Client: A tryptophan on one of the target's strands lies right in the binding site. What protein is this, and what do we start from?

Consultant: It is a superoxide dismutase from the Parcubacteria group, possibly a single domain of it, paired with a 65-residue helical minibinder. All structures and binding outcomes here are computed, not measured.

Client: Here is the target: MPLKAEGSLAKAAEEKYGEQGLIAHVKEVAGSRGIGWVVVYADPDAKTLHTVFVNDHELGQLAGLPIILALDVWEHAFMVDYVPAEKKNYVDAFFANLNWSVVEKRFDATI

And the starting binder: SAEYERIMRELAEQARAKLKEKLNASDEEIDRRVEAIVAIARVFIEQTGVDAQEYADFVVNERLN

Computed backbone of the complex, before any changes:
Amino acid sequence: MPLKAEGSLAKAAEEKYGEQGLIAHVKEVAGSRGIGWVVVYADPDAKTLHTVFVNDHELGQLAGLPIILALDVWEHAFMVDYVPAEKKNYVDAFFANLNWSVVEKRFDATI
Amino acid sequence: SAEYERIMRELAEQARAKLKEKLNASDEEIDRRVEAIVAIARVFIEQTGVDAQEYADFVVNERLN
Repeated sequence: MPLKAEGSLAKAAEEKYGEQGLIAHVKEVAGSRGIGWVVVYADPDAKTLHTVFVNDHELGQLAGLPIILALDVWEHAFMVDYVPAEKKNYVDAFFANLNWSVVEKRFDATI
Repeated sequence: SAEYERIMRELAEQARAKLKEKLNASDEEIDRRVEAIVAIARVFIEQTGVDAQEYADFVVNERLN
């Protein structure tokens, strides 16, 4: 299911990240560090999103947070072993197969 | 499903054991990390439809090794 262009999540992402939107920002964060997860969570109090690259240190900070999207960026990613050039292909495939209705449902539960 | 929740419970137990081996941290710090790992795994599995047992095993054996 594709991301609804006029849905609450798309609007929140445009407010925080501008015209590039959520997908481009997550891809940027995924490319900024080597191994970990990229996690998007909602901040219901501030009515915004936070996108964080997560490794051991960040794990201690995420407990109980409303997570809406998780991208696994491990050198031996579950579905494919990849070299650096293949990381982009893996991330592109993740978004091509992502069920956005699940992501939107999680976001909507926070507002 | 009952099988899904068993898989998540086992992931939590195994992740806790791995983190206790690797970290000189309080039980509370370990618990927070375990909670975060399970929460991330649930989201990833739901969003991608990957097999829950396979992903849980990957997390324990590859990510937390």

Consultant: That tryptophan is the target's W37. Binder helix 2 runs past it, from target L59 toward F94 and R106, while helix 3 lies by target D72, W74 and H76. Substitutions are always in the binder, and the partners I name are the target's. Each variant is compared with the template, the best design so far.

Client: What about R32Y+V50A+Y55F+F58Y?

Consultant: R32 in helix 2 touches A63, and loop residue V50 has no steady partner. In helix 3, Y55 hydrogen-bonds to W37 and D72, and F58 rests on W74 and H76. The variant is inferior by the score. Y32 bonds to the G60 and A63 backbone, A50 and F55 reach F78, and Y58 bonds to D72 and the F78 backbone. However, F55 lacks the hydroxyl for the Y55 hydrogen bonds, a plausible cost that this combination cannot isolate.

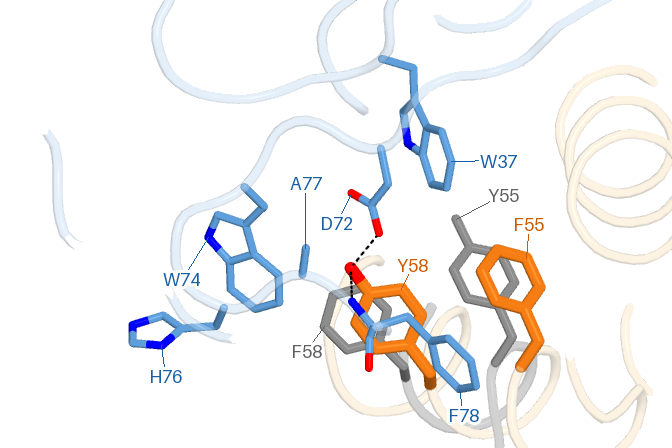
F58Y and Y55F near target W37, D72 and F78, with old side chains gray, new ones orange and target residues blue. Only one of the repeated predictions is pictured each time, with dashes for its possible hydrogen bonds; the text counts only contacts that most of the models share.

Client: And R63I?

Consultant: R63 in helix 3 forms a salt bridge with D72, bonds to the G36 backbone and lies against W37 and W74. Predicted affinity is higher, so this becomes the template. I63 keeps only the tryptophan contacts, suggesting that a compact hydrocarbon suits those rings better than a flexible, charged chain.

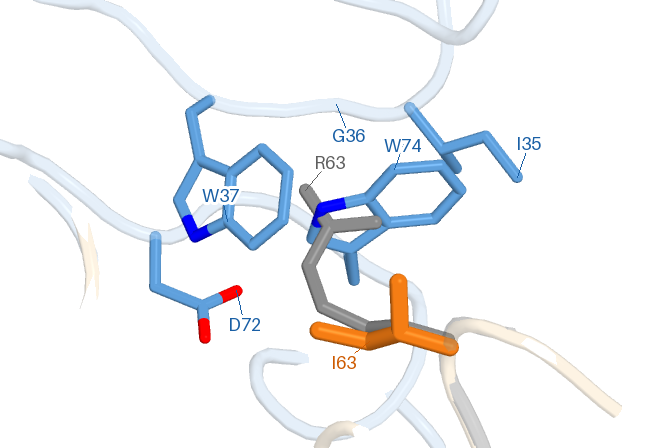
R63I beside target W37, D72 and W74.

Client: How does E62D fare?

Consultant: E62, also in helix 3, has no lasting contact. The score is about level, and the template stays. D62 only grazes H76.

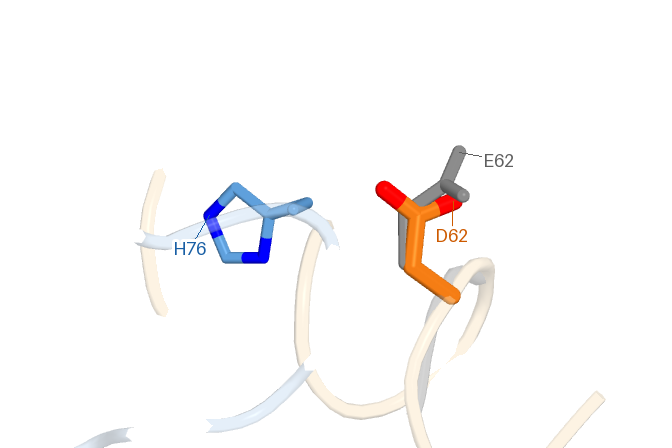
E62D near target H76.

Client: What happens with Y55S?

Consultant: It replaces the tyrosine bonded to W37 and D72, and is computed to be unfavorable. S55 holds no steady contact. Serine has a hydroxyl, but is probably too short to deliver it.

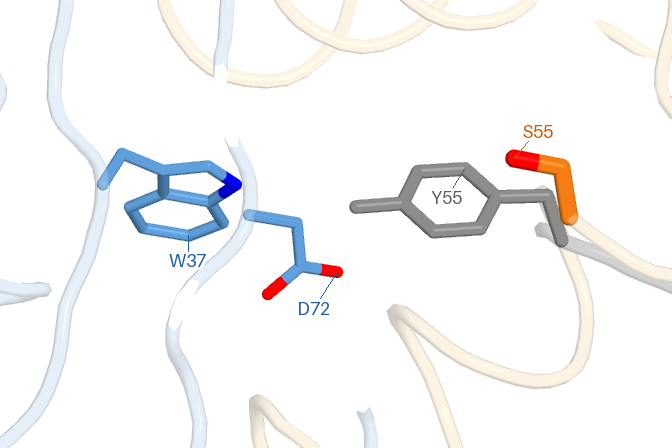
Y55S with target W37 and D72.

Client: What does I63E do?

Consultant: I63 rests against W37 and W74. The modelled interface deteriorates. E63 still touches both rings, but brings a negative charge close to D72, which likely repels it.

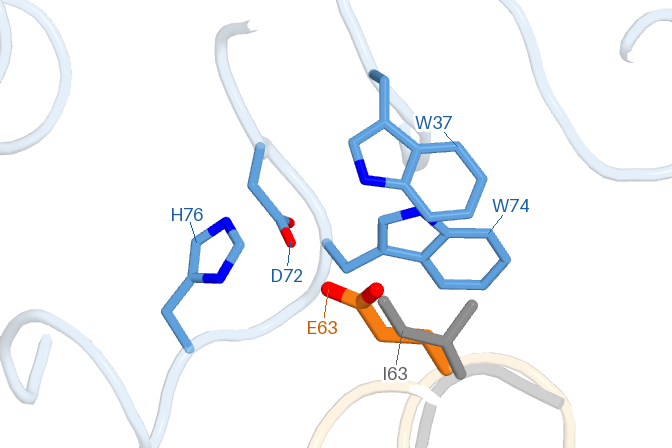
I63E among target W37, D72 and W74.

Client: And I37V?

Consultant: The binder's I37, in helix 2, leans on L59. Predicted affinity is essentially unchanged. Valine reaches L59 too, so the extra carbon seems dispensable.

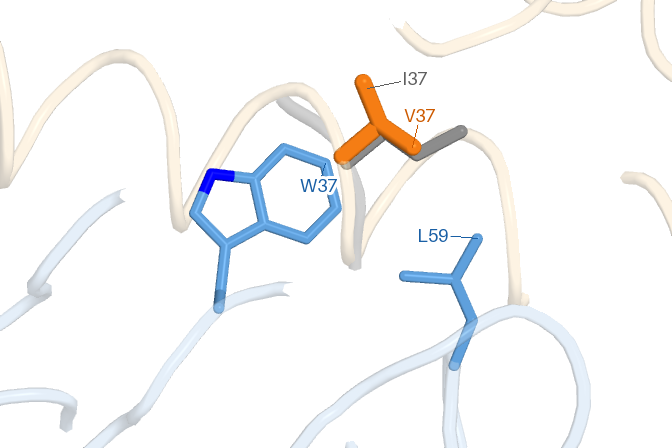
Binder I37V near target W37 and L59.

Client: How about A39D?

Consultant: A39 in helix 2 just brushes I67. The substitution is computed to be neutral. Aspartate makes the same faint contact, probably leaving its charge in solvent.

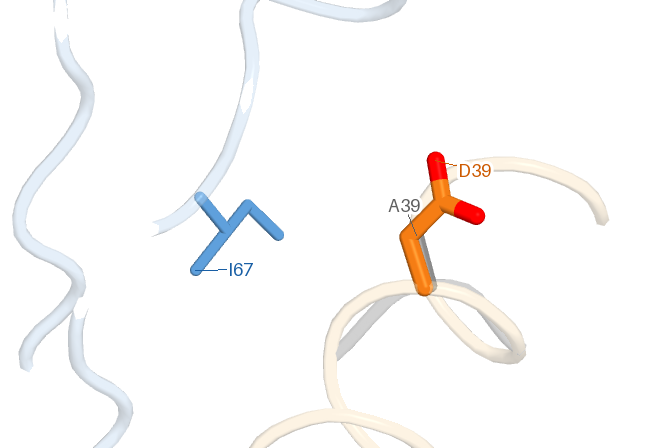
A39D beside target I67.

Client: What comes of Y55H?

Consultant: The template still has Y55 linking W37 and D72. Histidine is predicted to destabilize the complex. It scarcely reaches D72 and makes neither hydrogen bond, so a polar ring alone appears insufficient.

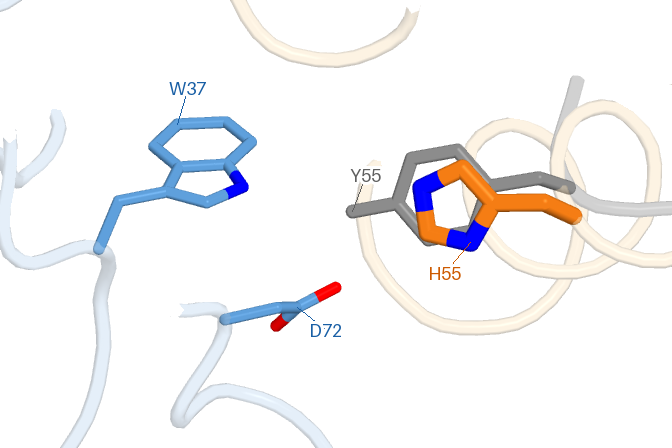
Y55H with target W37 and D72.

Client: And F58L?

Consultant: F58 lies against W74 and H76. The variant scores much like the template. Leucine retains H76 but loses W74, implying that the latter contact adds little.

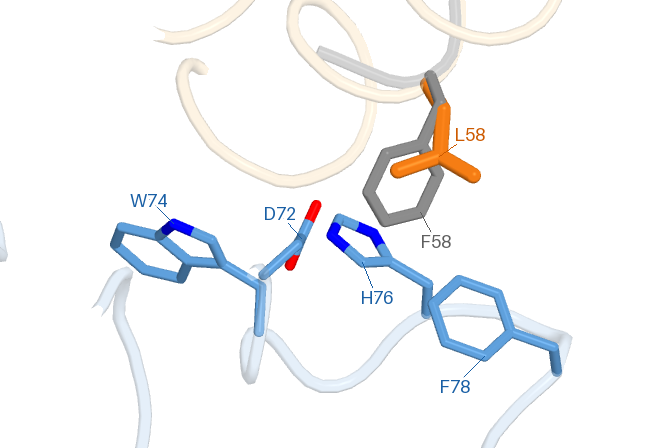
F58L near target W74, H76 and F78.

Client: What about A39W+I40R+E46D+Y55D?

Consultant: Along helix 2, A39 skims I67, I40 sits on W37 and V39, and E46 touches V102 and pairs with R106. Y55 bonds to W37 and D72. Predicted affinity is far lower, and the model cannot place the binder reliably, so new contacts are unknown. Arginine on a hydrophobic patch and aspartate near D72 are both suspects, though neither is isolated.

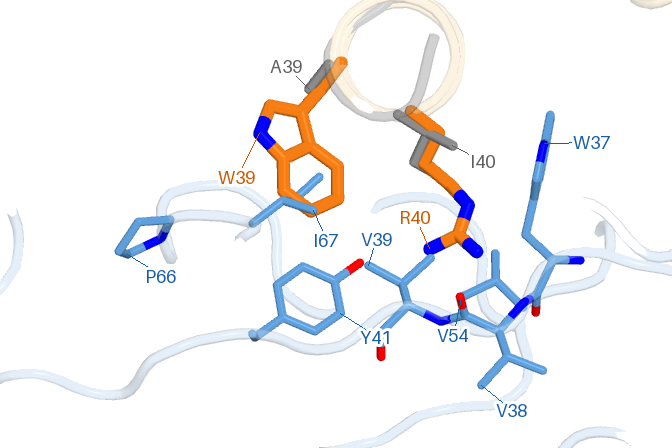
I40R and A39W, overlaid on the template's pose, near target W37, V39 and I67.

Client: How does I37T+I40P+F44W+I63Y compare?

Consultant: In the template, I37 meets L59, I40 covers W37 and V39, F44 in helix 2 meets A70 and D72, and I63 touches both tryptophans. This set is computed to be unfavorable, and the binder shifts. T37 loses L59 and P40 loses V39, while W44 adds L71 and F94, and Y63 keeps the tryptophans. Proline may distort helix 2, but the blame could be shared.

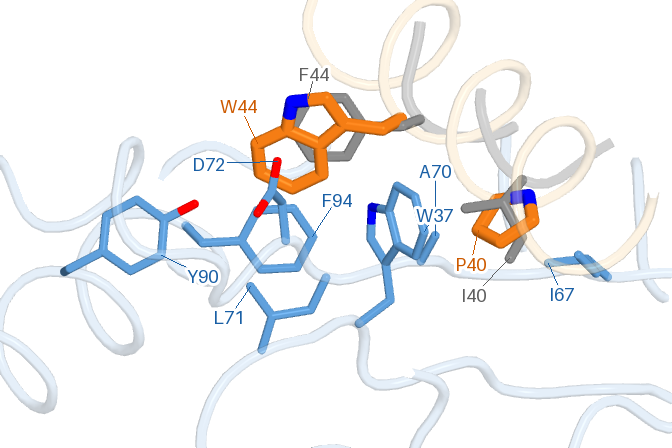
F44W and I40P near target W37, A70, D72 and F94.

Client: And A39N?

Consultant: A39 has only its glancing contact with I67. The modelled interface is comparable. Asparagine also just skims I67, as expected at a peripheral position.

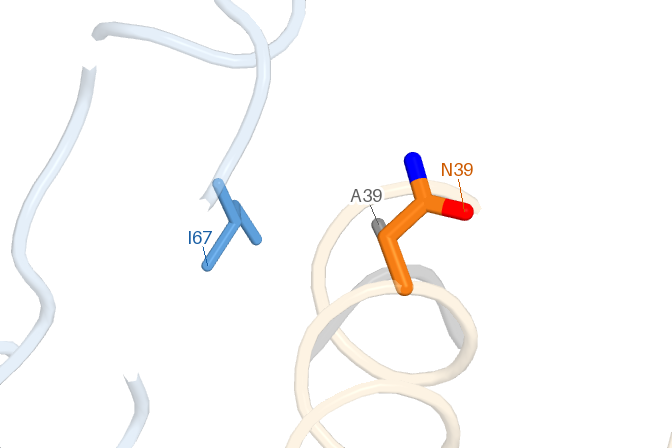
A39N beside target I67.

Client: What does Y55W give?

Consultant: Again the residue replaced is the tyrosine bonded to W37 and D72. The variant is far inferior by the score. W55 touches D72 but makes neither hydrogen bond. Its bulk may fit poorly, though the contacts do not explain so large a drop.

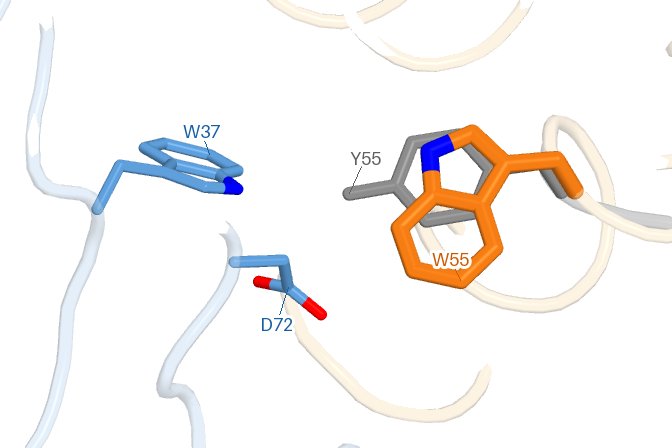
Y55W with target W37 and D72.

Client: And R33K?

Consultant: R33 in helix 2 bonds to the D56 backbone and lies along L59. Predicted affinity hardly moves. Lysine preserves both interactions and adds a bond to the L59 backbone, apparently an equivalent arrangement.

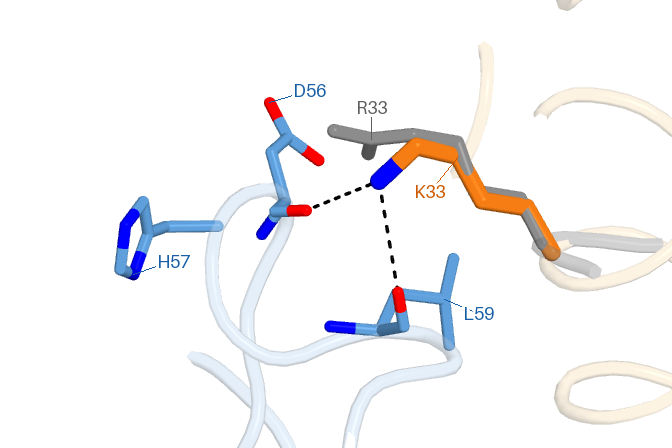
R33K near target D56, H57 and L59.

Client: What about L23Y+R33M+E35L+F58Y?

Consultant: L23 in a loop and E35 in helix 2 lack steady partners. R33 engages D56 and L59, and F58 touches W74 and H76. The combination is predicted to stabilize the complex and becomes the template. Y23 bonds to D56 and touches H57, M33 keeps L59 without the backbone bond, and L35 grazes A63. Y58 bonds to D72 and the H76 backbone and reaches A77 and F78.

Client: Is F58Y responsible?

Consultant: The new tyrosine hydrogen bonds plausibly help, but no substitution is isolated. F58Y also appears in the unfavorable variant containing Y55F, so it guarantees nothing.

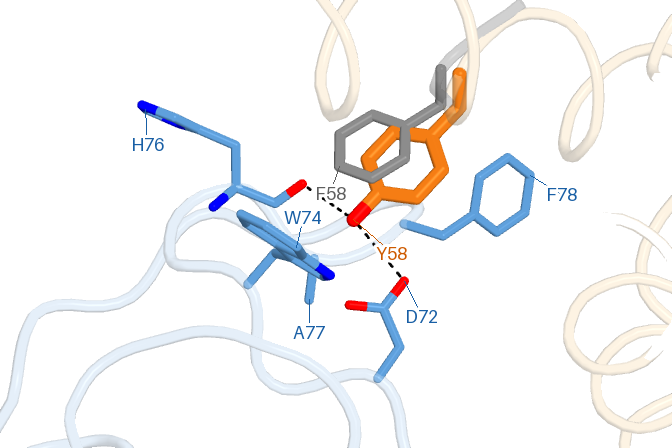
F58Y among target D72, H76, A77 and F78.

Client: How does R32G+F44L+V50P+L64Q fare?

Consultant: In this template, R32 rests on G60 and A63, F44 on A70, D72 and F94, and V50 on F78, while L64 in helix 3 brushes D56. The modelled interface deteriorates. G32 makes only faint contacts, L44 loses F94, and P50 and Q64 have no steady partners. Binder I63 also leaves both tryptophans. Thinner packing is a likely cause, and glycine may loosen the helix.

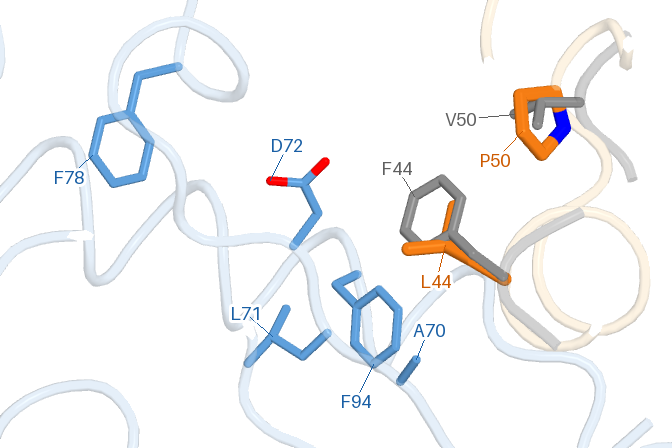
F44L and V50P near target A70, F78 and F94.

Client: And E13V?

Consultant: E13 in helix 1 makes no steady contact. The score barely changes. Valine finds no partner either, consistent with a position away from the interface.

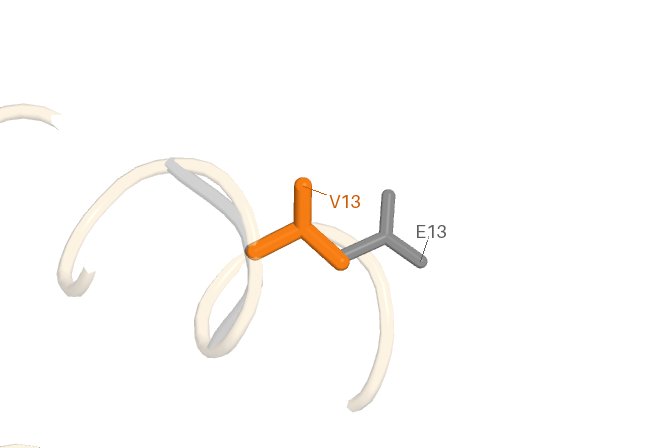
E13V, with no target residue close enough to draw.

Client: What about R42Q?

Consultant: R42 in helix 2 only skims R106. The change is computed to be neutral. Glutamine skims it too, so the neighboring positive charges probably cost little.

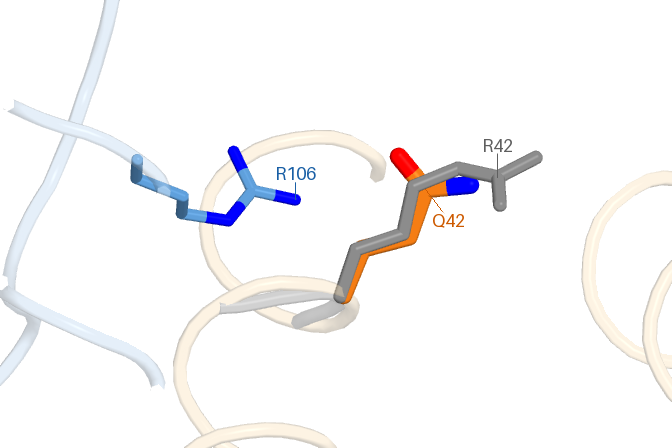
R42Q near target R106.

Client: Which design is best overall?

Consultant: The one carrying R63I and L23Y+R33M+E35L+F58Y. It is far superior to the start by the score, and its interface is predicted with confidence.

Its sequence is: SAEYERIMRELAEQARAKLKEKYNASDEEIDRMVLAIVAIARVFIEQTGVDAQEYADYVVNEILN

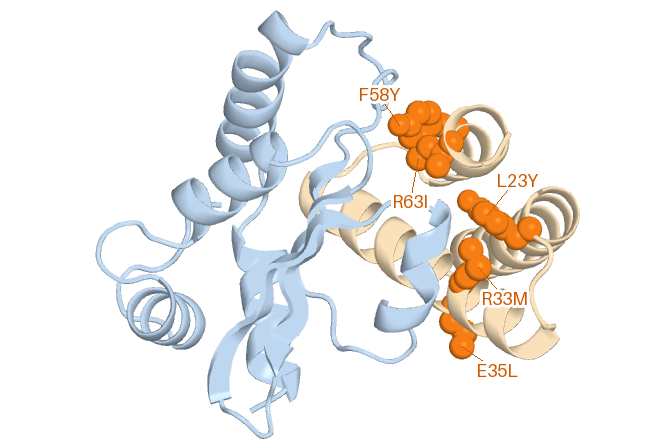
The final complex, with the target pale blue, the binder pale orange and side chains that differ from the start as orange spheres.

Client: So what does this target want from a binder?

Consultant: The predictions most clearly favor tyrosine at binder position 55, bonding to target W37 and D72, and hydrophobic isoleucine at 63, against W37 and W74. Helix 2 supplies a nonpolar face, with M33, A36 and I37 on target L59, I40 on W37 and V39, V43 on I67 and L69, and F44 on A70 and F94. Binder E46 pairs with R106, and Q47 bonds to the target backbone. Most of these helix 2 roles are inferred from contacts alone. Binder Y23 and Y58 add hydrogen bonds to D56 and D72, and are favored as part of a set.

Binder positions 13, 39, 42 and 62 tolerate the single substitutions tried, as do 33, 37 and 58 with conservative changes. The predictions argue against replacing Y55 or putting an acid at 63 and, less certainly, against charge or proline at 40 and smaller side chains at 32 and 44.